# Nanobody variants against a DUF4440 domain-containing protein

Target, a DUF4440 domain-containing protein from Burkholderiaceae: MTTGPDFFDLAHKLEDTRWQLLLNADANALTDLLSDDLQFVHSSGLKDDKTNYLDAVRAGTVIYRSANSRIETVVPLGDESFVASGALKMEATVRGTERSLHSLFMVVWRREQETWRLVAHQTTLLPA

Starting nanobody and first baseline, numbered sequentially along the chain: QVQLQESGGGLVQAGGSLRLSCAASGRSLSVFNMGWFRQAPGTEREFVAAIRPILGTTYYADSVKGRFTISIDKAKNTVYLQMNSLKPEDTAVYYCAAEDLLSPSGGYDYWGQGTQVTVSS

The two are predicted to dock like this:
Amino acid sequence: MTTGPDFFDLAHKLEDTRWQLLLNADANALTDLLSDDLQFVHSSGLKDDKTNYLDAVRAGTVIYRSANSRIETVVPLGDESFVASGALKMEATVRGTERSLHSLFMVVWRREQETWRLVAHQTTLLPA
Amino acid sequence: QVQLQESGGGLVQAGGSLRLSCAASGRSLSVFNMGWFRQAPGTEREFVAAIRPILGTTYYADSVKGRFTISIDKAKNTVYLQMNSLKPEDTAVYYCAAEDLLSPSGGYDYWGQGTQVTVSS
Repeated sequence: MTTGPDFFDLAHKLEDTRWQLLLNADANALTDLLSDDLQFVHSSGLKDDKTNYLDAVRAGTVIYRSANSRIETVVPLGDESFVASGALKMEATVRGTERSLHSLFMVVWRREQETWRLVAHQTTLLPA
Repeated sequence: QVQLQESGGGLVQAGGSLRLSCAASGRSLSVFNMGWFRQAPGTEREFVAAIRPILGTTYYADSVKGRFTISIDKAKNTVYLQMNSLKPEDTAVYYCAAEDLLSPSGGYDYWGQGTQVTVSS
């Protein structure tokens, strides 16, 4: 079987980069990684676009302190996009309140010209 | 998409020190893995040191371990190679290179023009 890129390896590399940027609150580099079409849905139900999400990171409204993300499934959508899903355990401070969250996640990545960018993100909280 | 410019090379006596700089423009170094490579006449380009800026993790070729230190200044978007206890075999053109983490290709995608380091006996 001849296939396109190894999407599981690609998803792992891109998600690792995204989490490391988030854990370092590197909003300038995140600007490069996020699509202008970003739809970011938080576990709380809050929906951010790219501007609002970056503003929250810059302002410290959301601070990620740790994350353990495990990609379980990757579904290519042609050669230039994919959906990845899995489980996420995370420690964060959101508007000054500490949160310990265990969630399922789903993300969509798309290649925009030569650069892969995050287009969509959603999490669903798991019961404790 | 990123432009890399090395500086700091020159002539130095064995046992001396030099610091190389690699200034990046166009994009944040945080979305790259950064490396230093060197090439002496008649040889293949060889790995010297690398840093993952996000993690701060560094890697060194055995021949330079304990003598060279790679570091990054994120505010200046610049990578450094501090070279101590220099030996004549360190003589080479040193290149800065970047691997784009948002367009992974399995190798370093961007290269500087190089800066000459000459270590005299």

All structures and outcomes are computed rather than measured, with changes in binding reflecting how a structure prediction model rates each variant's interface.

## The three binding loops

How does V31L+L101W+L102Y compare with the starting nanobody?

Result: It scores far below the baseline. Binder L102 originally rests against target D32, L33 and T115 and shares a backbone hydrogen bond with target W116, while binder V31 meets target A29. The variant cannot be placed reliably. Two adjacent aromatics may crowd CDR3, but no single replacement can be blamed.

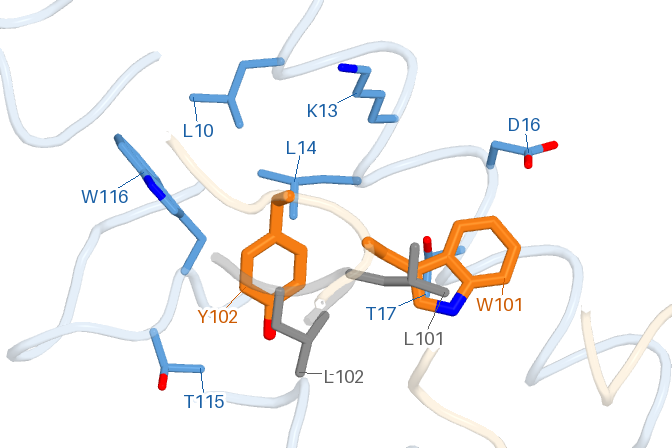
L101W+L102Y overlaid on the baseline pose near target L14, T17 and W116, with old side chains gray, new ones orange and target residues blue. Only one of the repeated predictions is pictured each time, with dashes for its possible hydrogen bonds; a bond that most other predictions lack is treated as absent in the text.

What does S28A+R52G+S103G do?

Result: Computed binding goes down sharply, and no dependable pose emerges. The replacements remove the side chains behind binder R52's salt bridge to target D16 and binder S103's hydrogen bond to the target E114 backbone. They also trim binder S28 beside target A29.

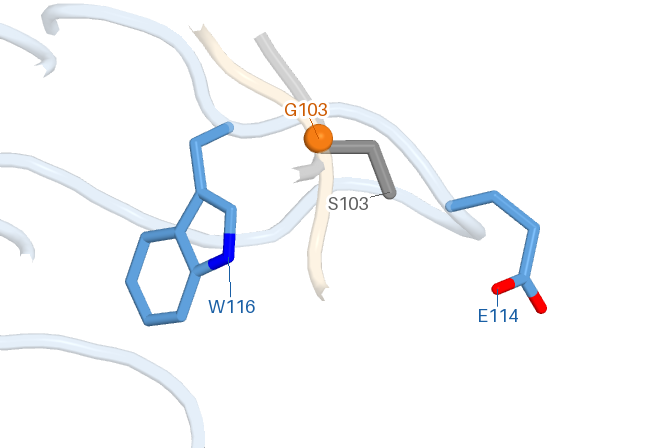
S103G overlaid on the baseline pose near target E114 and W116.

How does R27N+S30Y+P104Q fare?

Result: The calculation strongly disfavors it. In the baseline, binder R27 forms a salt bridge with target D32, binder S30 hydrogen-bonds to target D26, and binder P104 leans on target L10. All three contacts are at risk, but the variant's placement is too uncertain to show which suffers.

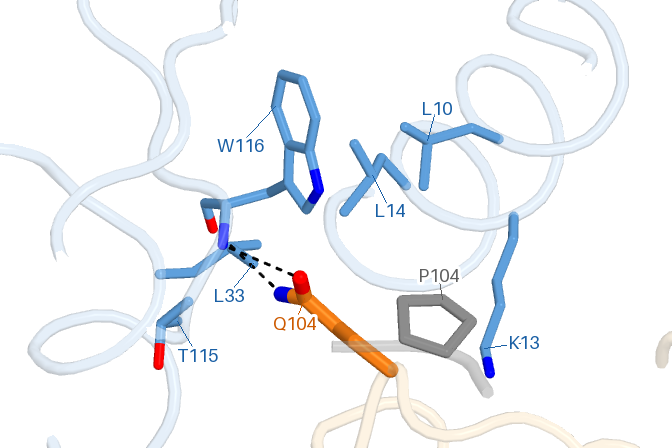
P104Q beside target L10, K13 and W116.

What follows from V31T+N33D+L55K?

Result: It scores above the baseline and takes its place. Binder T31 and K55 keep their predecessors' contacts with target A29 and Q20, respectively, and binder position 33 still has no stable partner. Elsewhere, binder S28 gains a backbone hydrogen bond to target D32 and binder I54 reaches target T17, while binder R27 loses its salt bridge. More polar side chains may suit these sites, though their separate effects are unresolved.

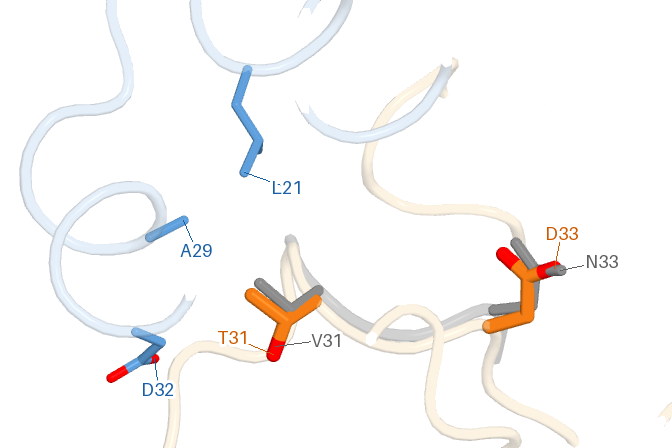
V31T+N33D with target L21, A29 and D32.

On this baseline, what does S28A+D100N+L102A do?

Result: Computed binding falls steeply, with no trustworthy pose. Alanine is probably too short to reproduce binder L102's packing against target D32, L33 and T115, although the other two replacements may contribute.

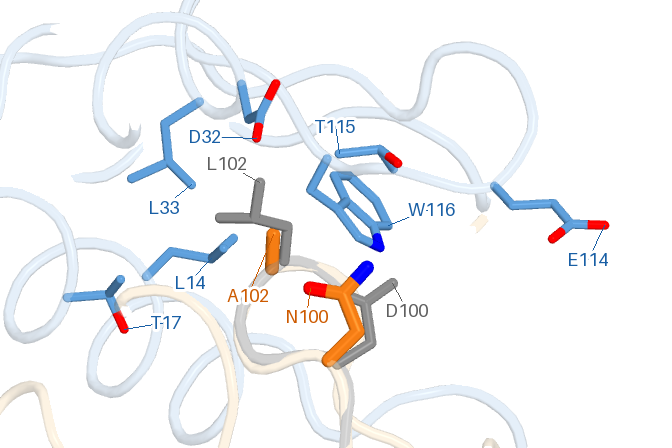
D100N+L102A near target D32, L33, T115 and W116.

## Around the target's helices

Where does R27L+K55L+L101T land?

Result: It scores far below the baseline. There, binder R27, K55 and L101 lie against target D32, Q20 and T17, respectively. Removing two positive charges near an acidic surface could be costly, as could shortening binder L101, but the variant has no reliable pose in which to check either idea.

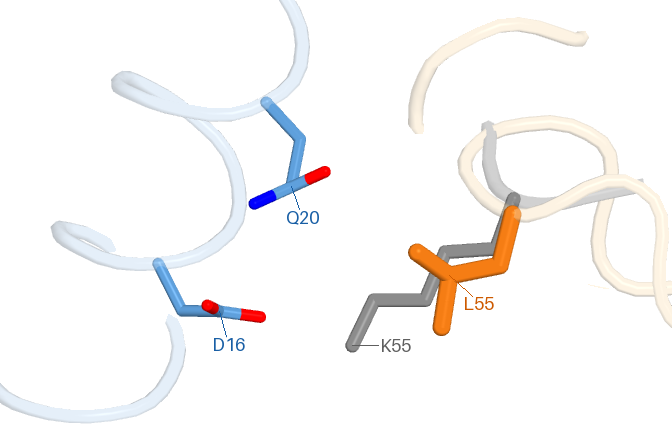
K55L overlaid on the baseline pose near target D16 and Q20.

How does the calculation treat I54L+P104D?

Result: The pair is favored and joins the baseline. Binder L54 keeps target Q20 and L21 but gives up T17 and N24. Binder D104 packs against target P5 and L10, where proline met L10 and K13. Binder S103 loses its bond to target E114, but binder D100, S103 and S105 all gain backbone hydrogen bonds to target K13. Replacing the rigid proline may let CDR3 settle around that lysine, though neither replacement is tested alone.

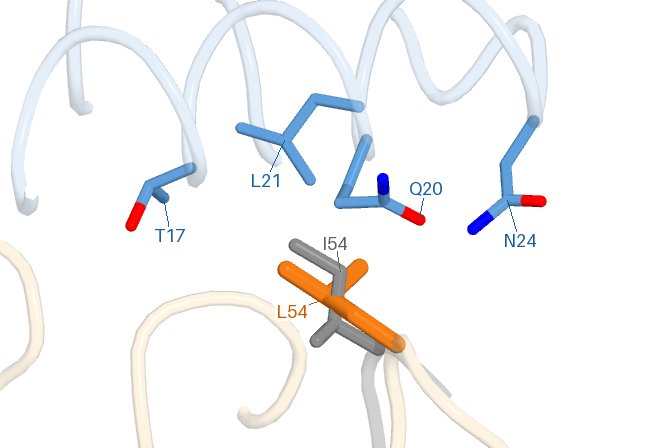
I54L among target T17, Q20, L21 and N24.

What happens with R27H+S30Y+T31H?

Result: Computed binding goes far down, and the model finds no convincing placement. Binder S30 and T31 are small residues sitting against target D26 and A29, so rings may be too bulky there. Binder R27's contact with target D32 could also be disturbed.

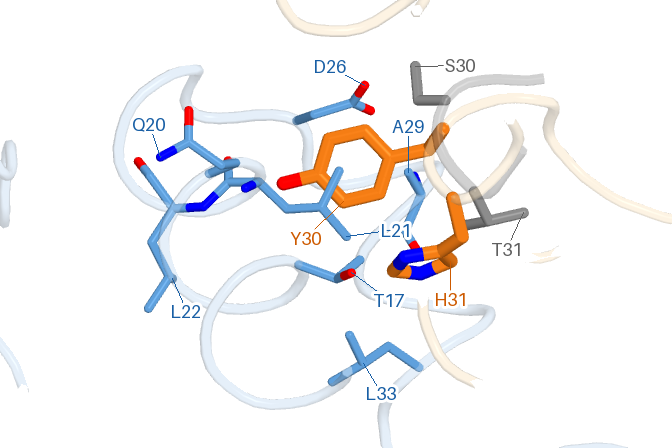
S30Y+T31H overlaid on the baseline pose near target L21, D26 and A29.

How does L54A+L102M compare?

Result: It scores below the baseline. Binder M102 retains all of leucine's partners, whereas binder A54 loses the packing against target Q20 and L21 and makes only a backbone hydrogen bond to target N24. This suggests that position 54 needs a larger nonpolar side chain, without ruling out a cost from methionine.

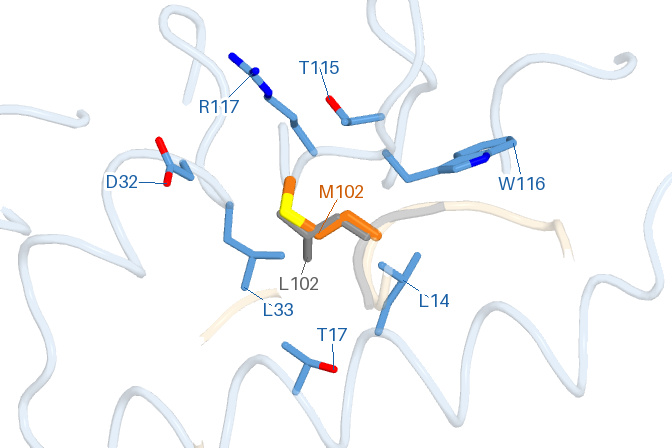
L102M beside target D32, L33, T115 and W116.

What is the effect of S30Q+K55G?

Result: The calculation disfavors it heavily. Binder Q30 touches target A29 instead of hydrogen-bonding to target D26. Binder K55, which by now forms a salt bridge with target D16 as well as touching Q20, gives way to a glycine with no lasting contact. Binder D100 and S105 also lose their bonds to target K13, so the cost may be spread across all three loops.

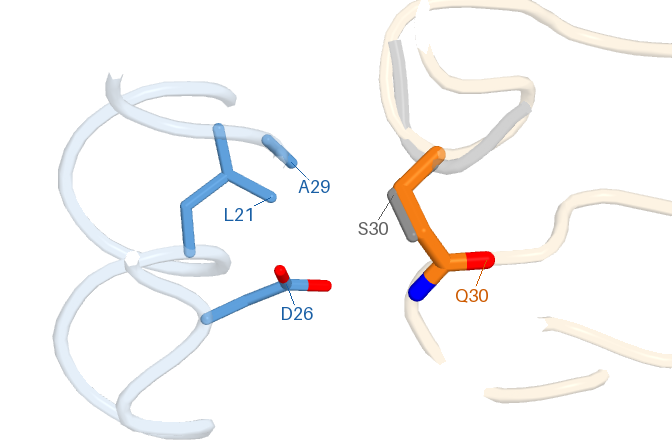
S30Q with target L21, D26 and A29.

## CDR3 and the contacts flanking it

Which way does R52K+S105R+G106S move computed binding?

Result: It goes up, and all three replacements carry forward. Binder R105 keeps the backbone hydrogen bond to target K13 and adds a salt bridge to target E114. Binder L54 gains contact with target T17, and binder D104 with target W116. Binder positions 52 and 106 have no stable partner in either the baseline or the variant, so the new charge pair is a plausible explanation, though not an isolated one.

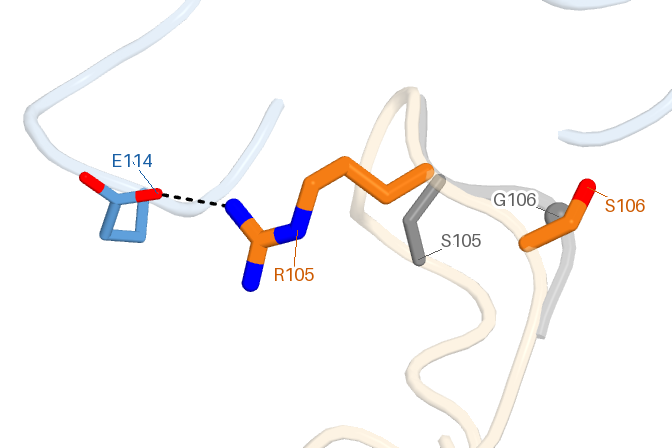
S105R+G106S near target E114.

What does K55L+D104G do to this baseline?

Result: Computed binding goes down. Binder L55 cannot form the salt bridge to target D16 and only grazes target Q20. Binder G104 keeps little of aspartate's packing against target P5, L10 and W116. Binder D100 and S103 also lose their backbone bonds to target K13, perhaps because glycine loosens the loop.

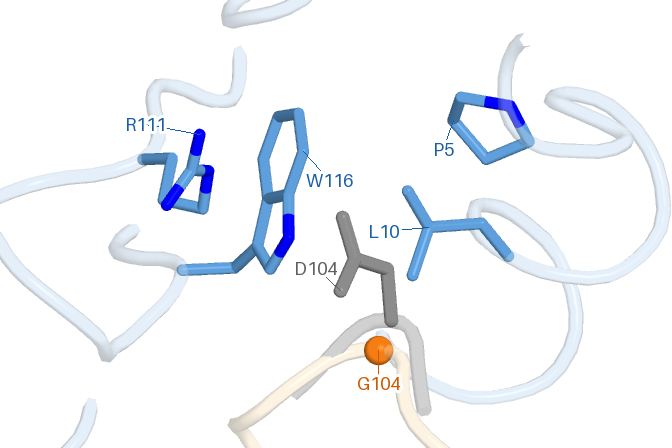
D104G near target P5, L10, R111 and W116.

How does T31S+L102F fare?

Result: It is disfavored by the calculation. Binder F102 keeps leucine's contacts and adds target T17 and L21. However, binder S31 scarcely reaches target A29, binder R27 loses its packing and S28 its hydrogen bond with target D32, and binder L54 leaves target T17. The ring may gain its contacts by displacing neighboring loops, or serine may support CDR1 less well.

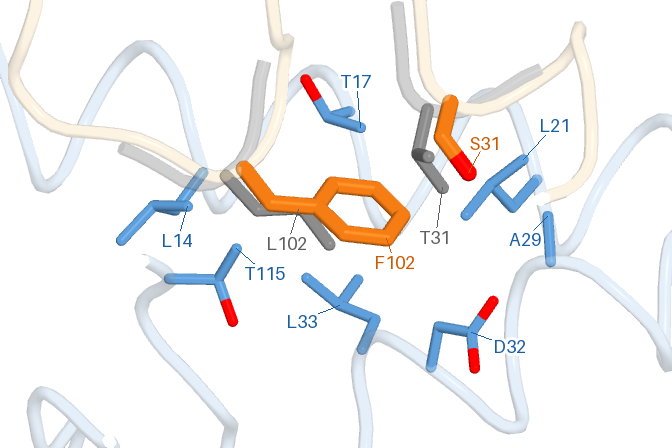
T31S+L102F among target T17, L21, A29, D32 and L33.

Where does S28T+T31V+L101G stand?

Result: It scores far below the baseline. Binder T28 preserves serine's contacts, while binder V31 only brushes target L21 and A29. Binder G101 trades packing against target T17 for a backbone hydrogen bond, and binder L54 also leaves that threonine. Uncovering target T17 and making CDR3 more flexible may outweigh new contacts such as binder R27's hydrogen bond to target T115.

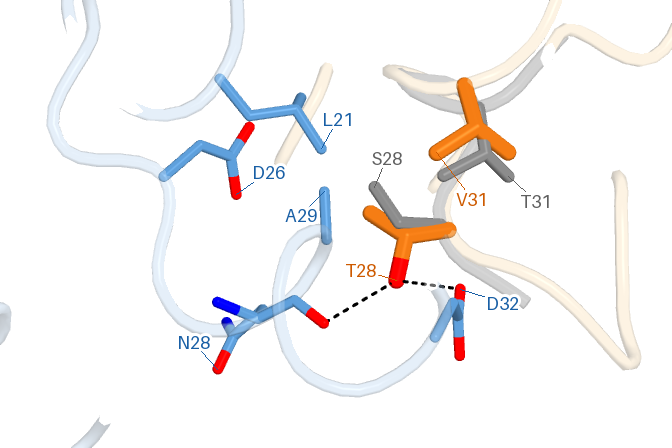
S28T+T31V near target L21, A29 and D32.

What comes of S28A+L101F+L102I?

Result: Computed binding drops sharply, leaving no credible pose to explain why. Binder L101 and L102 normally lie against target T17 and L33, respectively. A ring at the first position and branching nearer the backbone at the second may fit poorly, and S28A may add to the cost.

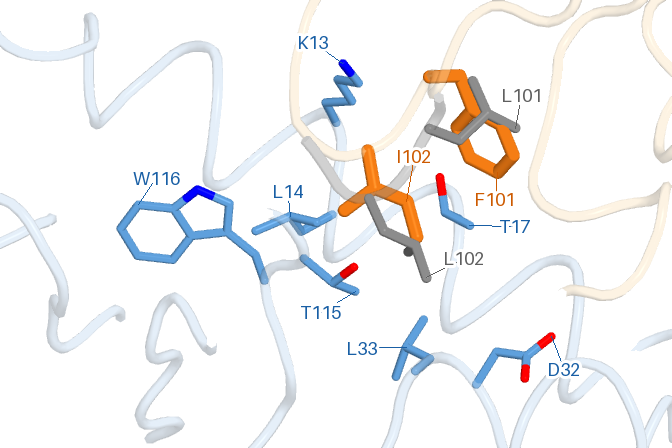
L101F+L102I overlaid on the baseline pose near target T17, L33 and W116.

How does L54Q+D100R compare with the baseline?

Result: It is strongly disfavored by the calculation. Binder Q54 keeps target Q20 and gains a backbone hydrogen bond to target N24, but loses T17 and L21. Binder R100 exchanges its backbone bond to target K13 for a salt bridge to target E114. Binder D104 leaves target W116, and binder R27 approaches the similarly charged target R117. The added salt bridge apparently cannot offset these changes.

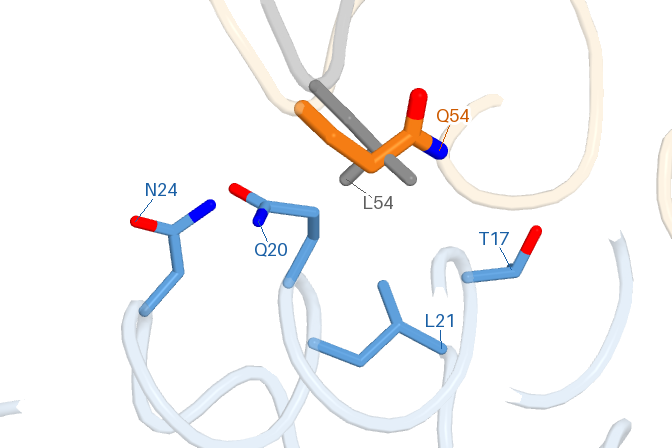
L54Q among target T17, Q20, L21 and N24.

## The whole interface

The best design carries V31T+N33D+R52K+I54L+L55K+P104D+S105R+G106S. It scores far above the start, and its interface is predicted with confidence.

Its sequence: QVQLQESGGGLVQAGGSLRLSCAASGRSLSTFDMGWFRQAPGTEREFVAAIKPLKGTTYYADSVKGRFTISIDKAKNTVYLQMNSLKPEDTAVYYCAAEDLLSDRSGYDYWGQGTQVTVSS

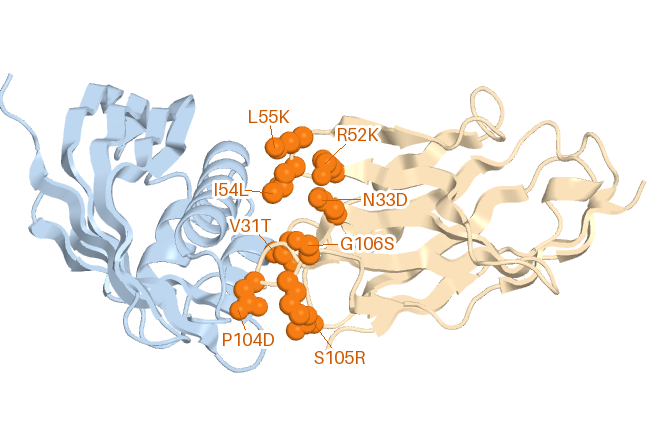
The final complex, with the target pale blue, the binder pale orange and side chains that differ from the start as orange spheres.

Because every variant combines replacements, preferences at single positions are inferences. The predictions favor leucines at binder positions 54, 101 and 102, which together cover target T17, Q20, L21, D32, L33 and T115, with binder L102's backbone bonded to target W116.

Around them, they favor binder K55 and R105 as positive partners for target D16 and E114, and a CDR3 whose positions 100, 103 and 105 make backbone hydrogen bonds to target K13. Binder D104 fits beside target P5, L10 and W116. In CDR1, small polar S28, S30 and T31 suit the surface formed by target D26, A29 and D32, with binder R27 alongside.

The predictions disfavor combinations that put rings at binder positions 30, 31, 101 or 102, shrink the three leucines, remove the charge at position 55, or gain a contact at the expense of the hydrogen bonds to target K13.